Designing a nanobody against a Capnocytophaga sputigena lipocalin

The starting design is a nanobody that sets all three of its CDR loops, and some framework, against a lipocalin family protein from Capnocytophaga sputigena. All structures and binding effects here are computed estimates, untested by experiment. Numbering runs sequentially along each chain rather than by an antibody scheme.

Target: NNQTNNQTNNQTNNQTNNNNNNNLVGSWIIESETENGIAKVLNECEKKNTYTFTTDNKYSLVSYDKNPANNQCKENLEEGTYTITGKQIVLTEKGDRIGEADEATFSIANNKLTLTFEDFNESSSATETTIYIYKRK

Starting nanobody: QVQLQESGGGLVQPGGSLRLSCIASGRTDDIYRMGWFRQVPGKERTFVSGIRWYSGKIYYVNSVKGRFTISRDRAKNTVYLQMNSLKPEDTAVYYCAARLGYIFPGYWGQGTQVTVSS

Computed backbone of the complex, before any changes:
Amino acid sequence: NNQTNNQTNNQTNNQTNNNNNNNLVGSWIIESETENGIAKVLNECEKKNTYTFTTDNKYSLVSYDKNPANNQCKENLEEGTYTITGKQIVLTEKGDRIGEADEATFSIANNKLTLTFEDFNESSSATETTIYIYKRK
Amino acid sequence: QVQLQESGGGLVQPGGSLRLSCIASGRTDDIYRMGWFRQVPGKERTFVSGIRWYSGKIYYVNSVKGRFTISRDRAKNTVYLQMNSLKPEDTAVYYCAARLGYIFPGYWGQGTQVTVSS
């Protein structure tokens, strides 16, 4: 007779797990971009950029570039795999694309995904920081 | 709105060398990486080498390691590919590529032909 410990003692209603893979799965449309603390203006095409993450550790990014000749949005598709370690996500584009992997810090709160990318700038000896905020689609 | 212009391709014998150049113009202050891809007719474009613009971190596909060297000159908005010990299998159109930001599409040059044959 040992049924008592099969009930978890986690009956609290705190089911948010900020670094849980289940929270990342789904589709996310871009809301904002900030570079070094300065908000960037996204044009009408860029506002449609959408990440999708699936349970099989695959992602897609549908992105759009504005054609200045006719003002139409050109759709581009990027596909790949992702891995998560703590609050780090590494995005690896499909194919032999060494150097295309991108590492970001991510967090999820209030149905918003925040991705933070950092790169060191040798000329300024400073870290360049780009922050993207997405809303769940 | 970045324009990329390659130069430096040509015909060379096996074992020879070529140096490719790619100048970026237009909206260059947002470039975060540049690189080289190559394409054989009837096949998909494949990655050769890349460089992160600010840190200078460098990447190569395994088949060119030790033979190809990528570099950049940020003052001239130029990336280079020094290709040594060239082999017939390196024959391809070489494309310069640039990415602006992490979620935007890449930009491509018109390509430059490299032919390695005797």
């Amino acid at each position: 007779n040992n049924q008592t410990n099969n009930q978890t003692n986690n009956q609290t209603n705190n089911q948010t797990n900020n670094n849980n893979n289940n929270n990342l799965v789904g589709s996310w449309i871009i809301e904002s971009e900030t570079e070094n603390g300065i908000a960037k203006v996204l044009n009408e095409c860029e506002k449609k950029n959408t990440y999708t993450f699936t349970t099989d550790n695959k992602y897609s990014l549908v992105s759009y570039d504005k054609n200045p000749a006719n003002n139409q949005c050109k759709e581009n598709l990027e596909e790949g795999t992702y891995t998560i370690t703590g609050k780090q996500i590494v995005l690896t584009e499909k194919g032999d694309r060494i150097g295309e992997a991108d590492e970001a810090t991510f967090s999820i709160a209030n149905n918003k995904l925040t991705l933070t990318f950092e790169d060191f700038n040798e000329s300024s000896s400073a870290t360049e920081t780009t922050i993207y905020i997405y809303k769940r689609k | 709105q970045v324009q990329l212009q390659e130069s430096g391709g040509g015909l060379v014998q096996p074992g020879g060398s070529l140096r490719l150049s790619c100048i970026a113009s237009g909206r260059t202050d947002d470039i975060y990486r540049m690189g080289w891809f190559r394409q054989v007719p009837g096949k998909e474009r494949t990655f050769v080498s890349g460089i992160r613009w600010y840190s200078g971190k460098i990447y190569y596909v395994n088949s060119v390691k030790g033979r190809f060297t990528i570099s950049r000159d940020r003052a001239k908005n130029t990336v280079y590919l020094q290709m040594n010990s060239l082999k017939p299998e390196d024959t391809a159109v070489y494309y310069c590529a640039a990415r602006l930001g992490y979620i935007f599409p890449g930009y491509w040059g018109q390509g430059t032909q490299v032919t390695v044959s005797s």

The site is rich in acidic side chains. The binder's Arg33 and Arg52 form salt bridges with target Asp102, Arg72 with target Glu122, and Arg99 with target Glu78. CDR2 hydrogen-bonds to the target backbone at Phe120 and Glu122. In CDR3, Tyr102 lies against target Phe117, Thr130 and Tyr132, while framework Phe47 meets target Arg97 and Ile98. Each round changes the running best and is compared with it.

What does lysine in place of the binder's Arg99 do in round 1?

Result: The predicted effect is neutral, and the substitution is not kept. Arginine pairs with target Glu78, while lysine also reaches target Glu93 and Asp102. The added pairings bring no advantage, so either positive side chain seems to serve.

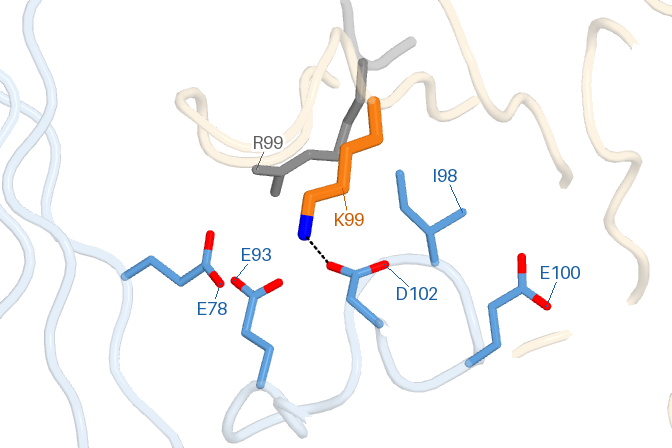
Lysine in place of Arg99 near target Glu78, Glu93 and Asp102, with the old side chain gray, the new one orange and target residues blue. The close-ups each come from a single predicted structure, whose polar contacts are dashed; the text goes by what most predictions agree on, which may be fewer bonds.

Round 2 puts threonine in place of Gly106 in the binder's CDR3. What follows?

Result: The predicted effect is positive, and Thr106 is carried forward. Neither residue keeps a lasting contact with the target, although binder Tyr102 now rests against target Asp102. Threonine may restrain the loop, but the contacts do not establish a cause.

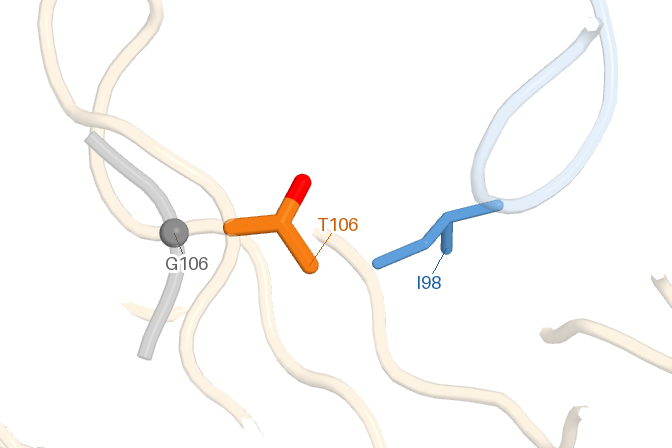
Threonine in place of Gly106, shown with target Ile98.

How does the binder fare in round 3, with arginine in place of Tyr54 and alanine in place of Phe104?

Result: Together they have a positive predicted effect, and both are kept. In CDR2, Arg54 preserves tyrosine's contacts with target Asn121 and Glu128 and its backbone bond to Glu122, while adding salt bridges to Glu35 and Glu128. Binder Asp30 also loses its close approach to the like-charged target Glu35. In CDR3, Ala104 gives up phenylalanine's contact with target Glu46. Better charge matching is a plausible explanation, though neither substitution is tested alone.

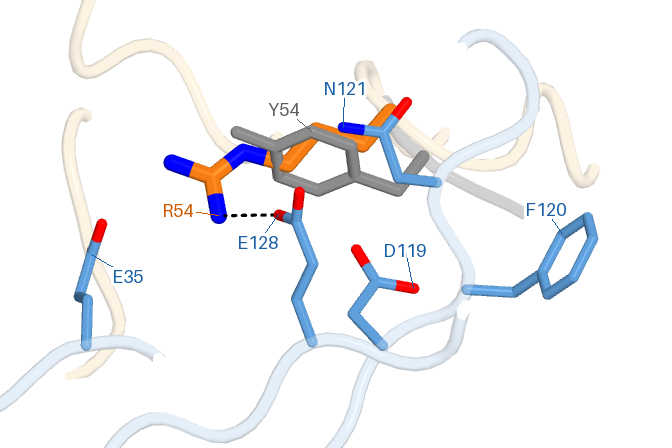
Arginine in place of Tyr54, with target Glu35, Asn121 and Glu128.

What comes of lysine in place of the binder's Arg33, in CDR1, in round 4?

Result: A large positive effect is predicted, and Lys33 joins the running best. Like arginine, it bonds to the target backbone at Ile98 and Glu100, lies against Ile98 and pairs with Asp102. Elsewhere, binder Arg45 gains a salt bridge to target Asp96, while binder Asp30 returns close to target Glu35. The slimmer lysine may fit better, but such similar contacts leave the size of the gain unexplained.

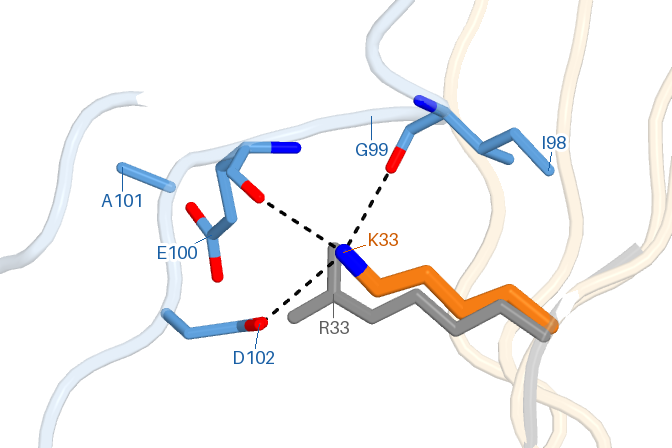
Lysine in place of Arg33, beside target Ile98, Glu100 and Asp102.

Round 5 gives the binder's CDR3 lysine in place of Arg99, leucine in place of Gly101 and asparagine in place of Tyr102. What is the effect?

Result: The prediction is positive, and all three are carried forward. Lys99 holds target Glu78 but lets go of Glu93. Where glycine made no lasting contact, Leu101 covers target Phe117 and Thr130, formerly touched by Tyr102, and its backbone bonds to target Tyr132. Asn102 stays against target Phe117 and Tyr132 and adds hydrogen bonds to Tyr51 and Tyr134. The pair seems to divide the work, with leucine supplying nonpolar surface and asparagine satisfying polar groups, but individual credit cannot be assigned.

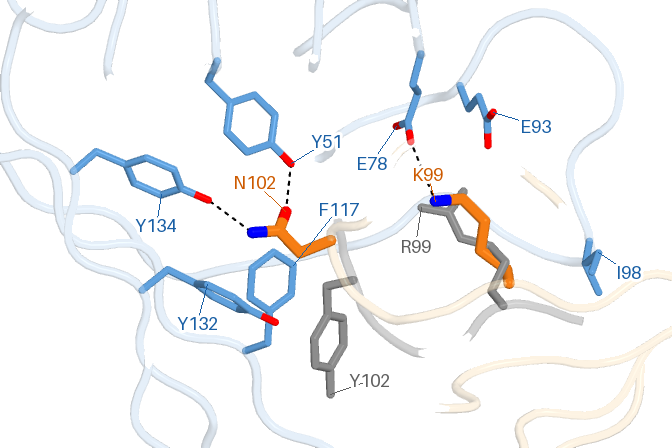
Asparagine in place of Tyr102 and lysine in place of Arg99, with target Tyr51, Glu78, Phe117, Tyr132 and Tyr134.

What happens in round 6, with phenylalanine in place of the binder's Ser55 and arginine in place of its Asn102?

Result: The predicted effect is strongly negative, so neither is kept. Ser55 had lain against target Phe120, bonded backbone to backbone, and Asn102 had bonded to the target's tyrosines. The variant cannot be placed reliably, so its contacts are unknown. Both replacements are bulkier, and either might crowd its site.

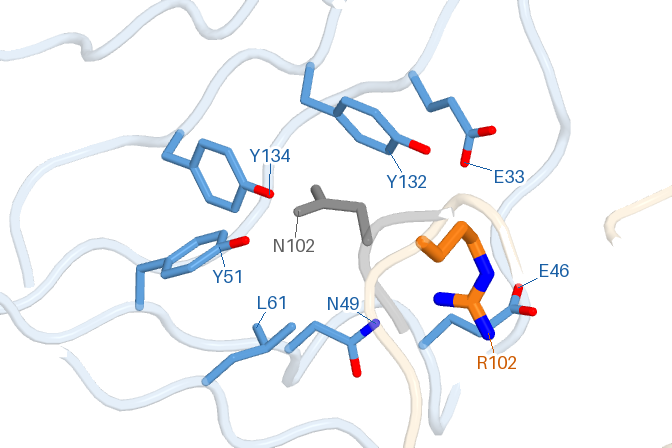
Arginine in place of Asn102, laid onto the earlier design's pose near target Tyr51, Tyr132 and Tyr134.

How do tyrosine in place of the binder's Asn102 and glutamine in place of its Pro105 perform in round 7?

Result: This pair has a large negative predicted effect and is dropped. The modelled arrangement is too uncertain to read contacts from. Tyrosine was accommodated beside Gly101, but may now compete with Leu101 for the same surface. Losing proline, which rested on target Asn76, could also loosen the loop.

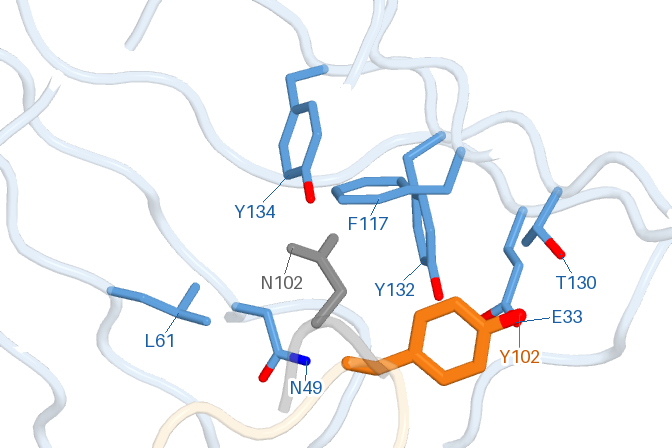
Tyrosine in place of Asn102, laid onto the earlier design's pose near target Phe117, Thr130, Tyr132 and Tyr134.

In round 8, what does asparagine in place of the binder's Ile103 do?

Result: Predicted binding is essentially unchanged, and Ile103 stays. By this stage isoleucine only grazes target Asn49, Leu61, Ser63 and Glu78. Asparagine bonds to Ser63, and binder Arg27 and Lys99 gain salt bridges to target Asp65 and Glu93. New polar contacts need not pay off, perhaps because they replace bonds to water.

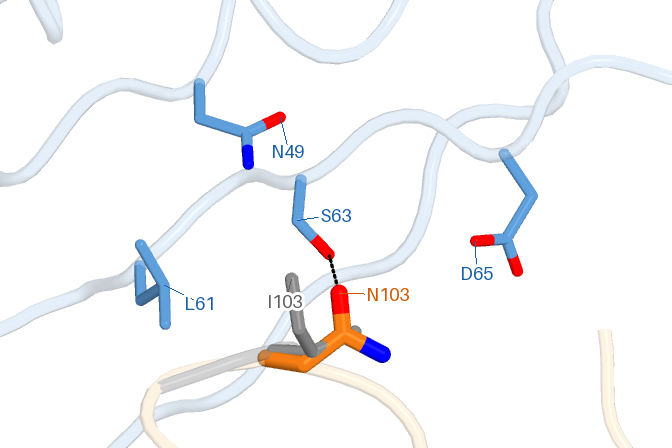
Asparagine in place of Ile103, with target Asn49, Leu61, Ser63 and Asp65.

Round 9 puts glycine in place of Tyr32 in the binder's CDR1. How does it fare?

Result: The effect is predicted to be strongly negative, and Tyr32 is retained. Tyrosine only brushes target Asp102 and Asp119, and glycine makes no lasting contact. However, binder Arg54, Arg74 and Leu101 lose contacts with target Asn121, Ser123 and Thr130, respectively, and binder Asp30 nears the like-charged target Glu33. These scattered changes suggest that the ring supports the surrounding loops.

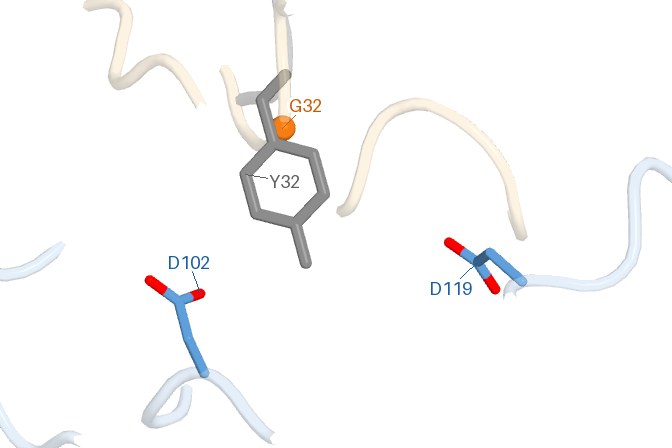
Glycine in place of Tyr32, near target Asp102 and Asp119.

What follows in round 10 from serine in place of the binder's Gly35 and tryptophan in place of its Asn102?

Result: A large negative effect is predicted, and both are discarded. Gly35 skims target Ile98, whereas serine skims Glu100. Tryptophan lies against target Phe117, Thr130 and Tyr132 but lacks the bonds to Tyr51 and Tyr134. The binder shifts, pulling its Lys33 off target Ile98 and its Phe37 off target Asp96. Either substitution could drive this movement.

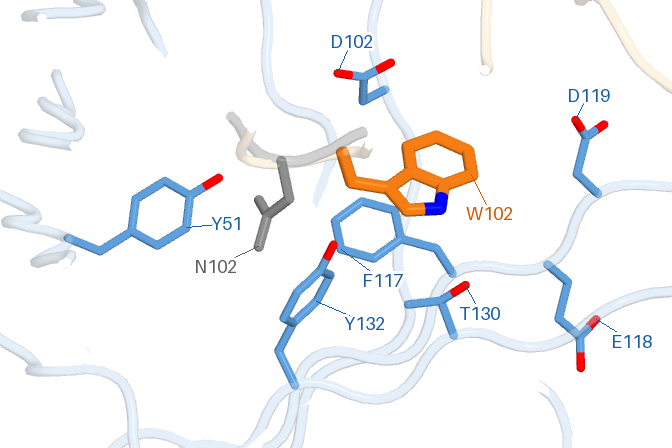
Tryptophan in place of Asn102, with target Tyr51, Phe117, Thr130 and Tyr132.

What is the effect of isoleucine in place of the binder's Asn102 in round 11?

Result: The prediction is strongly negative, so Asn102 remains. Isoleucine touches target Phe117 but cannot hydrogen-bond to Tyr51 or Tyr134, and binder Leu101 loses its backbone bond to target Tyr132. This single substitution suggests that, beside Leu101, the position needs a compact polar group, which also fits rounds 6, 7 and 10.

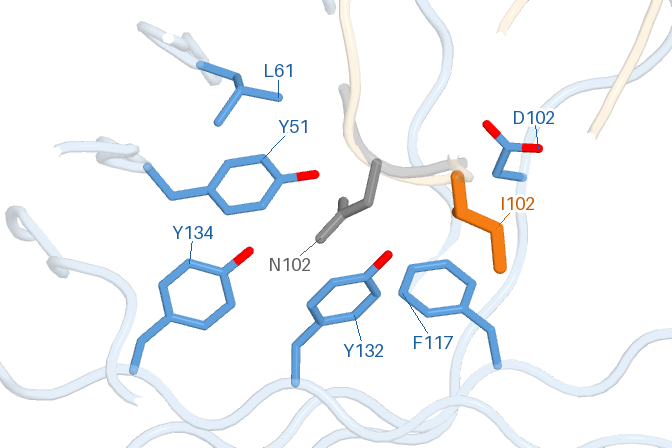
Isoleucine in place of Asn102, with target Tyr51, Phe117, Tyr132 and Tyr134.

How does isoleucine in place of the binder's Leu101 turn out in round 12?

Result: The predicted effect is negative, and leucine stays. Isoleucine just grazes target Tyr132, losing leucine's backbone bond there and its contacts with Phe117 and Thr130. The two are equally large and nonpolar, so branching close to the backbone probably spoils the fit.

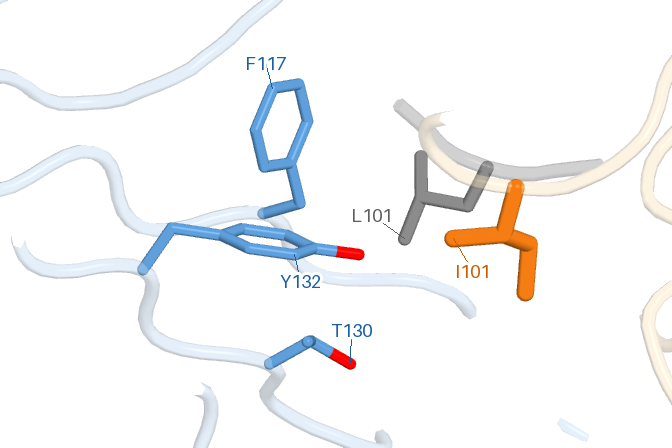
Isoleucine in place of Leu101, with target Phe117, Thr130 and Tyr132.

Round 13 gives the binder threonine in place of Leu101, serine in place of Ala104 and threonine in place of Pro105. What happens?

Result: Their combined predicted effect is negative, and none is kept. Thr101, branched like isoleucine, likewise only brushes target Tyr132. In the running best, Ala104 nestles against target Leu61, Asn76, Leu77 and Glu78, its backbone bonded to Ser63, whereas serine merely skims Glu78. Thr105 keeps proline's contact with target Asn76, but binder Asn102 loses target Tyr51. Looser packing may explain the decline, though no single substitution can be blamed.

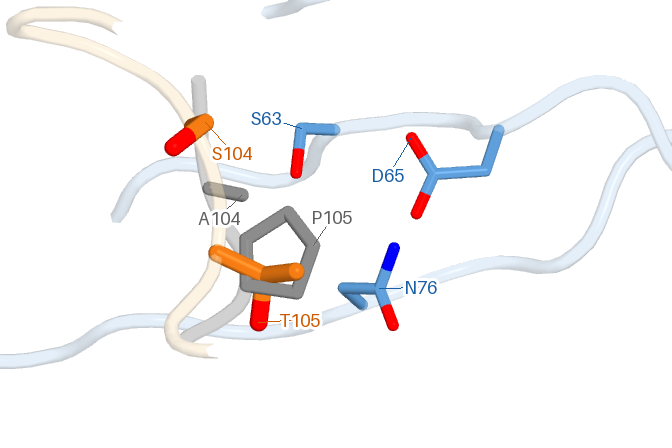
Serine in place of Ala104 and threonine in place of Pro105 near target Ser63, Asp65 and Asn76, with the old binder laid onto the new pose.

What does arginine in place of the binder's Lys99 do in round 14?

Result: The predicted effect is again neutral, and Lys99 stays. Arginine adds target Glu93 to the pairing with Glu78, while binder Ala104 loses contact with target Leu61. Along with round 1, this suggests that the gain in round 5 comes from positions 101 and 102.

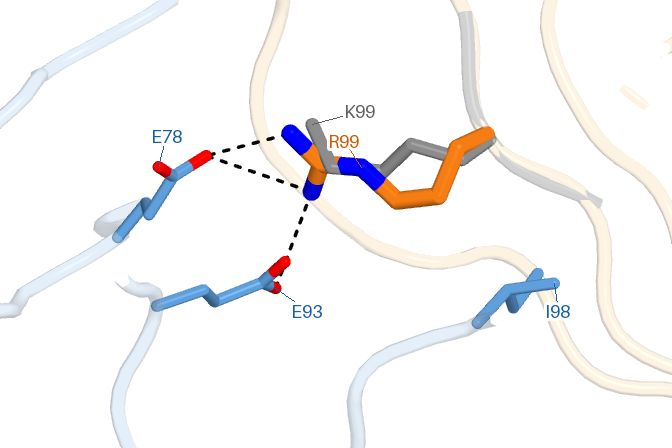
Arginine in place of Lys99, with target Glu78, Glu93 and Ile98.

What comes of alanine in place of the binder's Gly50, in CDR2, in round 15?

Result: The change has a negative predicted effect and is not adopted. Alanine presses against target Ile98, which glycine only skims. However, binder Ser55 loses its packing with target Phe120, binder Arg74 loses its bond to target Ser123, and binder Asp30 nears target Glu33. The added methyl group may nudge the binder out of its seat.

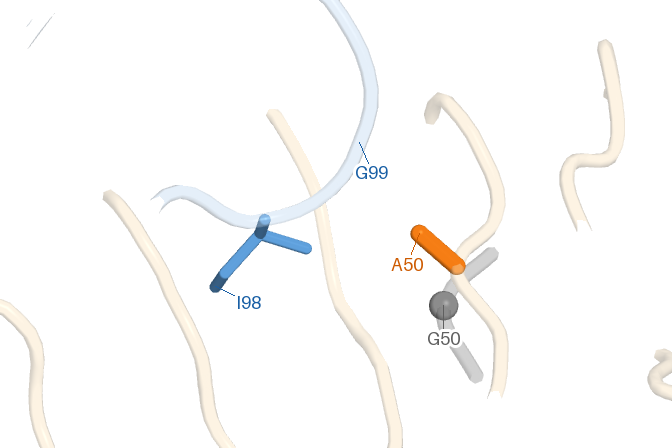
Alanine in place of Gly50, beside target Ile98 and Gly99.

The best design overall is the one from round 5, carrying Lys33, Arg54, Lys99, Leu101, Asn102, Ala104 and Thr106. It is predicted to bind far better than the start, with a confidently modelled interface.

Final nanobody: QVQLQESGGGLVQPGGSLRLSCIASGRTDDIYKMGWFRQVPGKERTFVSGIRWRSGKIYYVNSVKGRFTISRDRAKNTVYLQMNSLKPEDTAVYYCAAKLLNIAPTYWGQGTQVTVSS

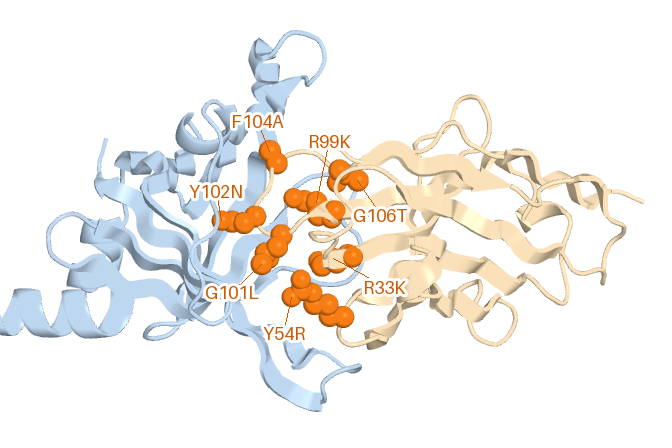
The whole final complex, with the target pale blue, the binder pale orange and side chains that differ from the start as orange spheres.

The predictions favor positive side chains facing this target's acids: binder Lys33 at target Asp102, Arg54 at target Glu35 and Glu128, and either lysine or arginine at binder position 99 for target Glu78. On the target's aromatic patch, they favor binder Leu101 over Phe117 and Thr130, with Asn102 bonding to Tyr51 and Tyr134. The preferred design also keeps a small Ala104 near target Leu61, the CDR2 backbone bonds to target Phe120 and Glu122, and Tyr32 and Thr106, which appear to help indirectly.

The predictions disfavor isoleucine or threonine at binder position 101, bulky or nonpolar replacements for Asn102 beside Leu101, stripping the side chain from Tyr32, and enlarging Gly50 against target Ile98. An added contact is no assurance of a predicted gain, especially when it costs contacts elsewhere.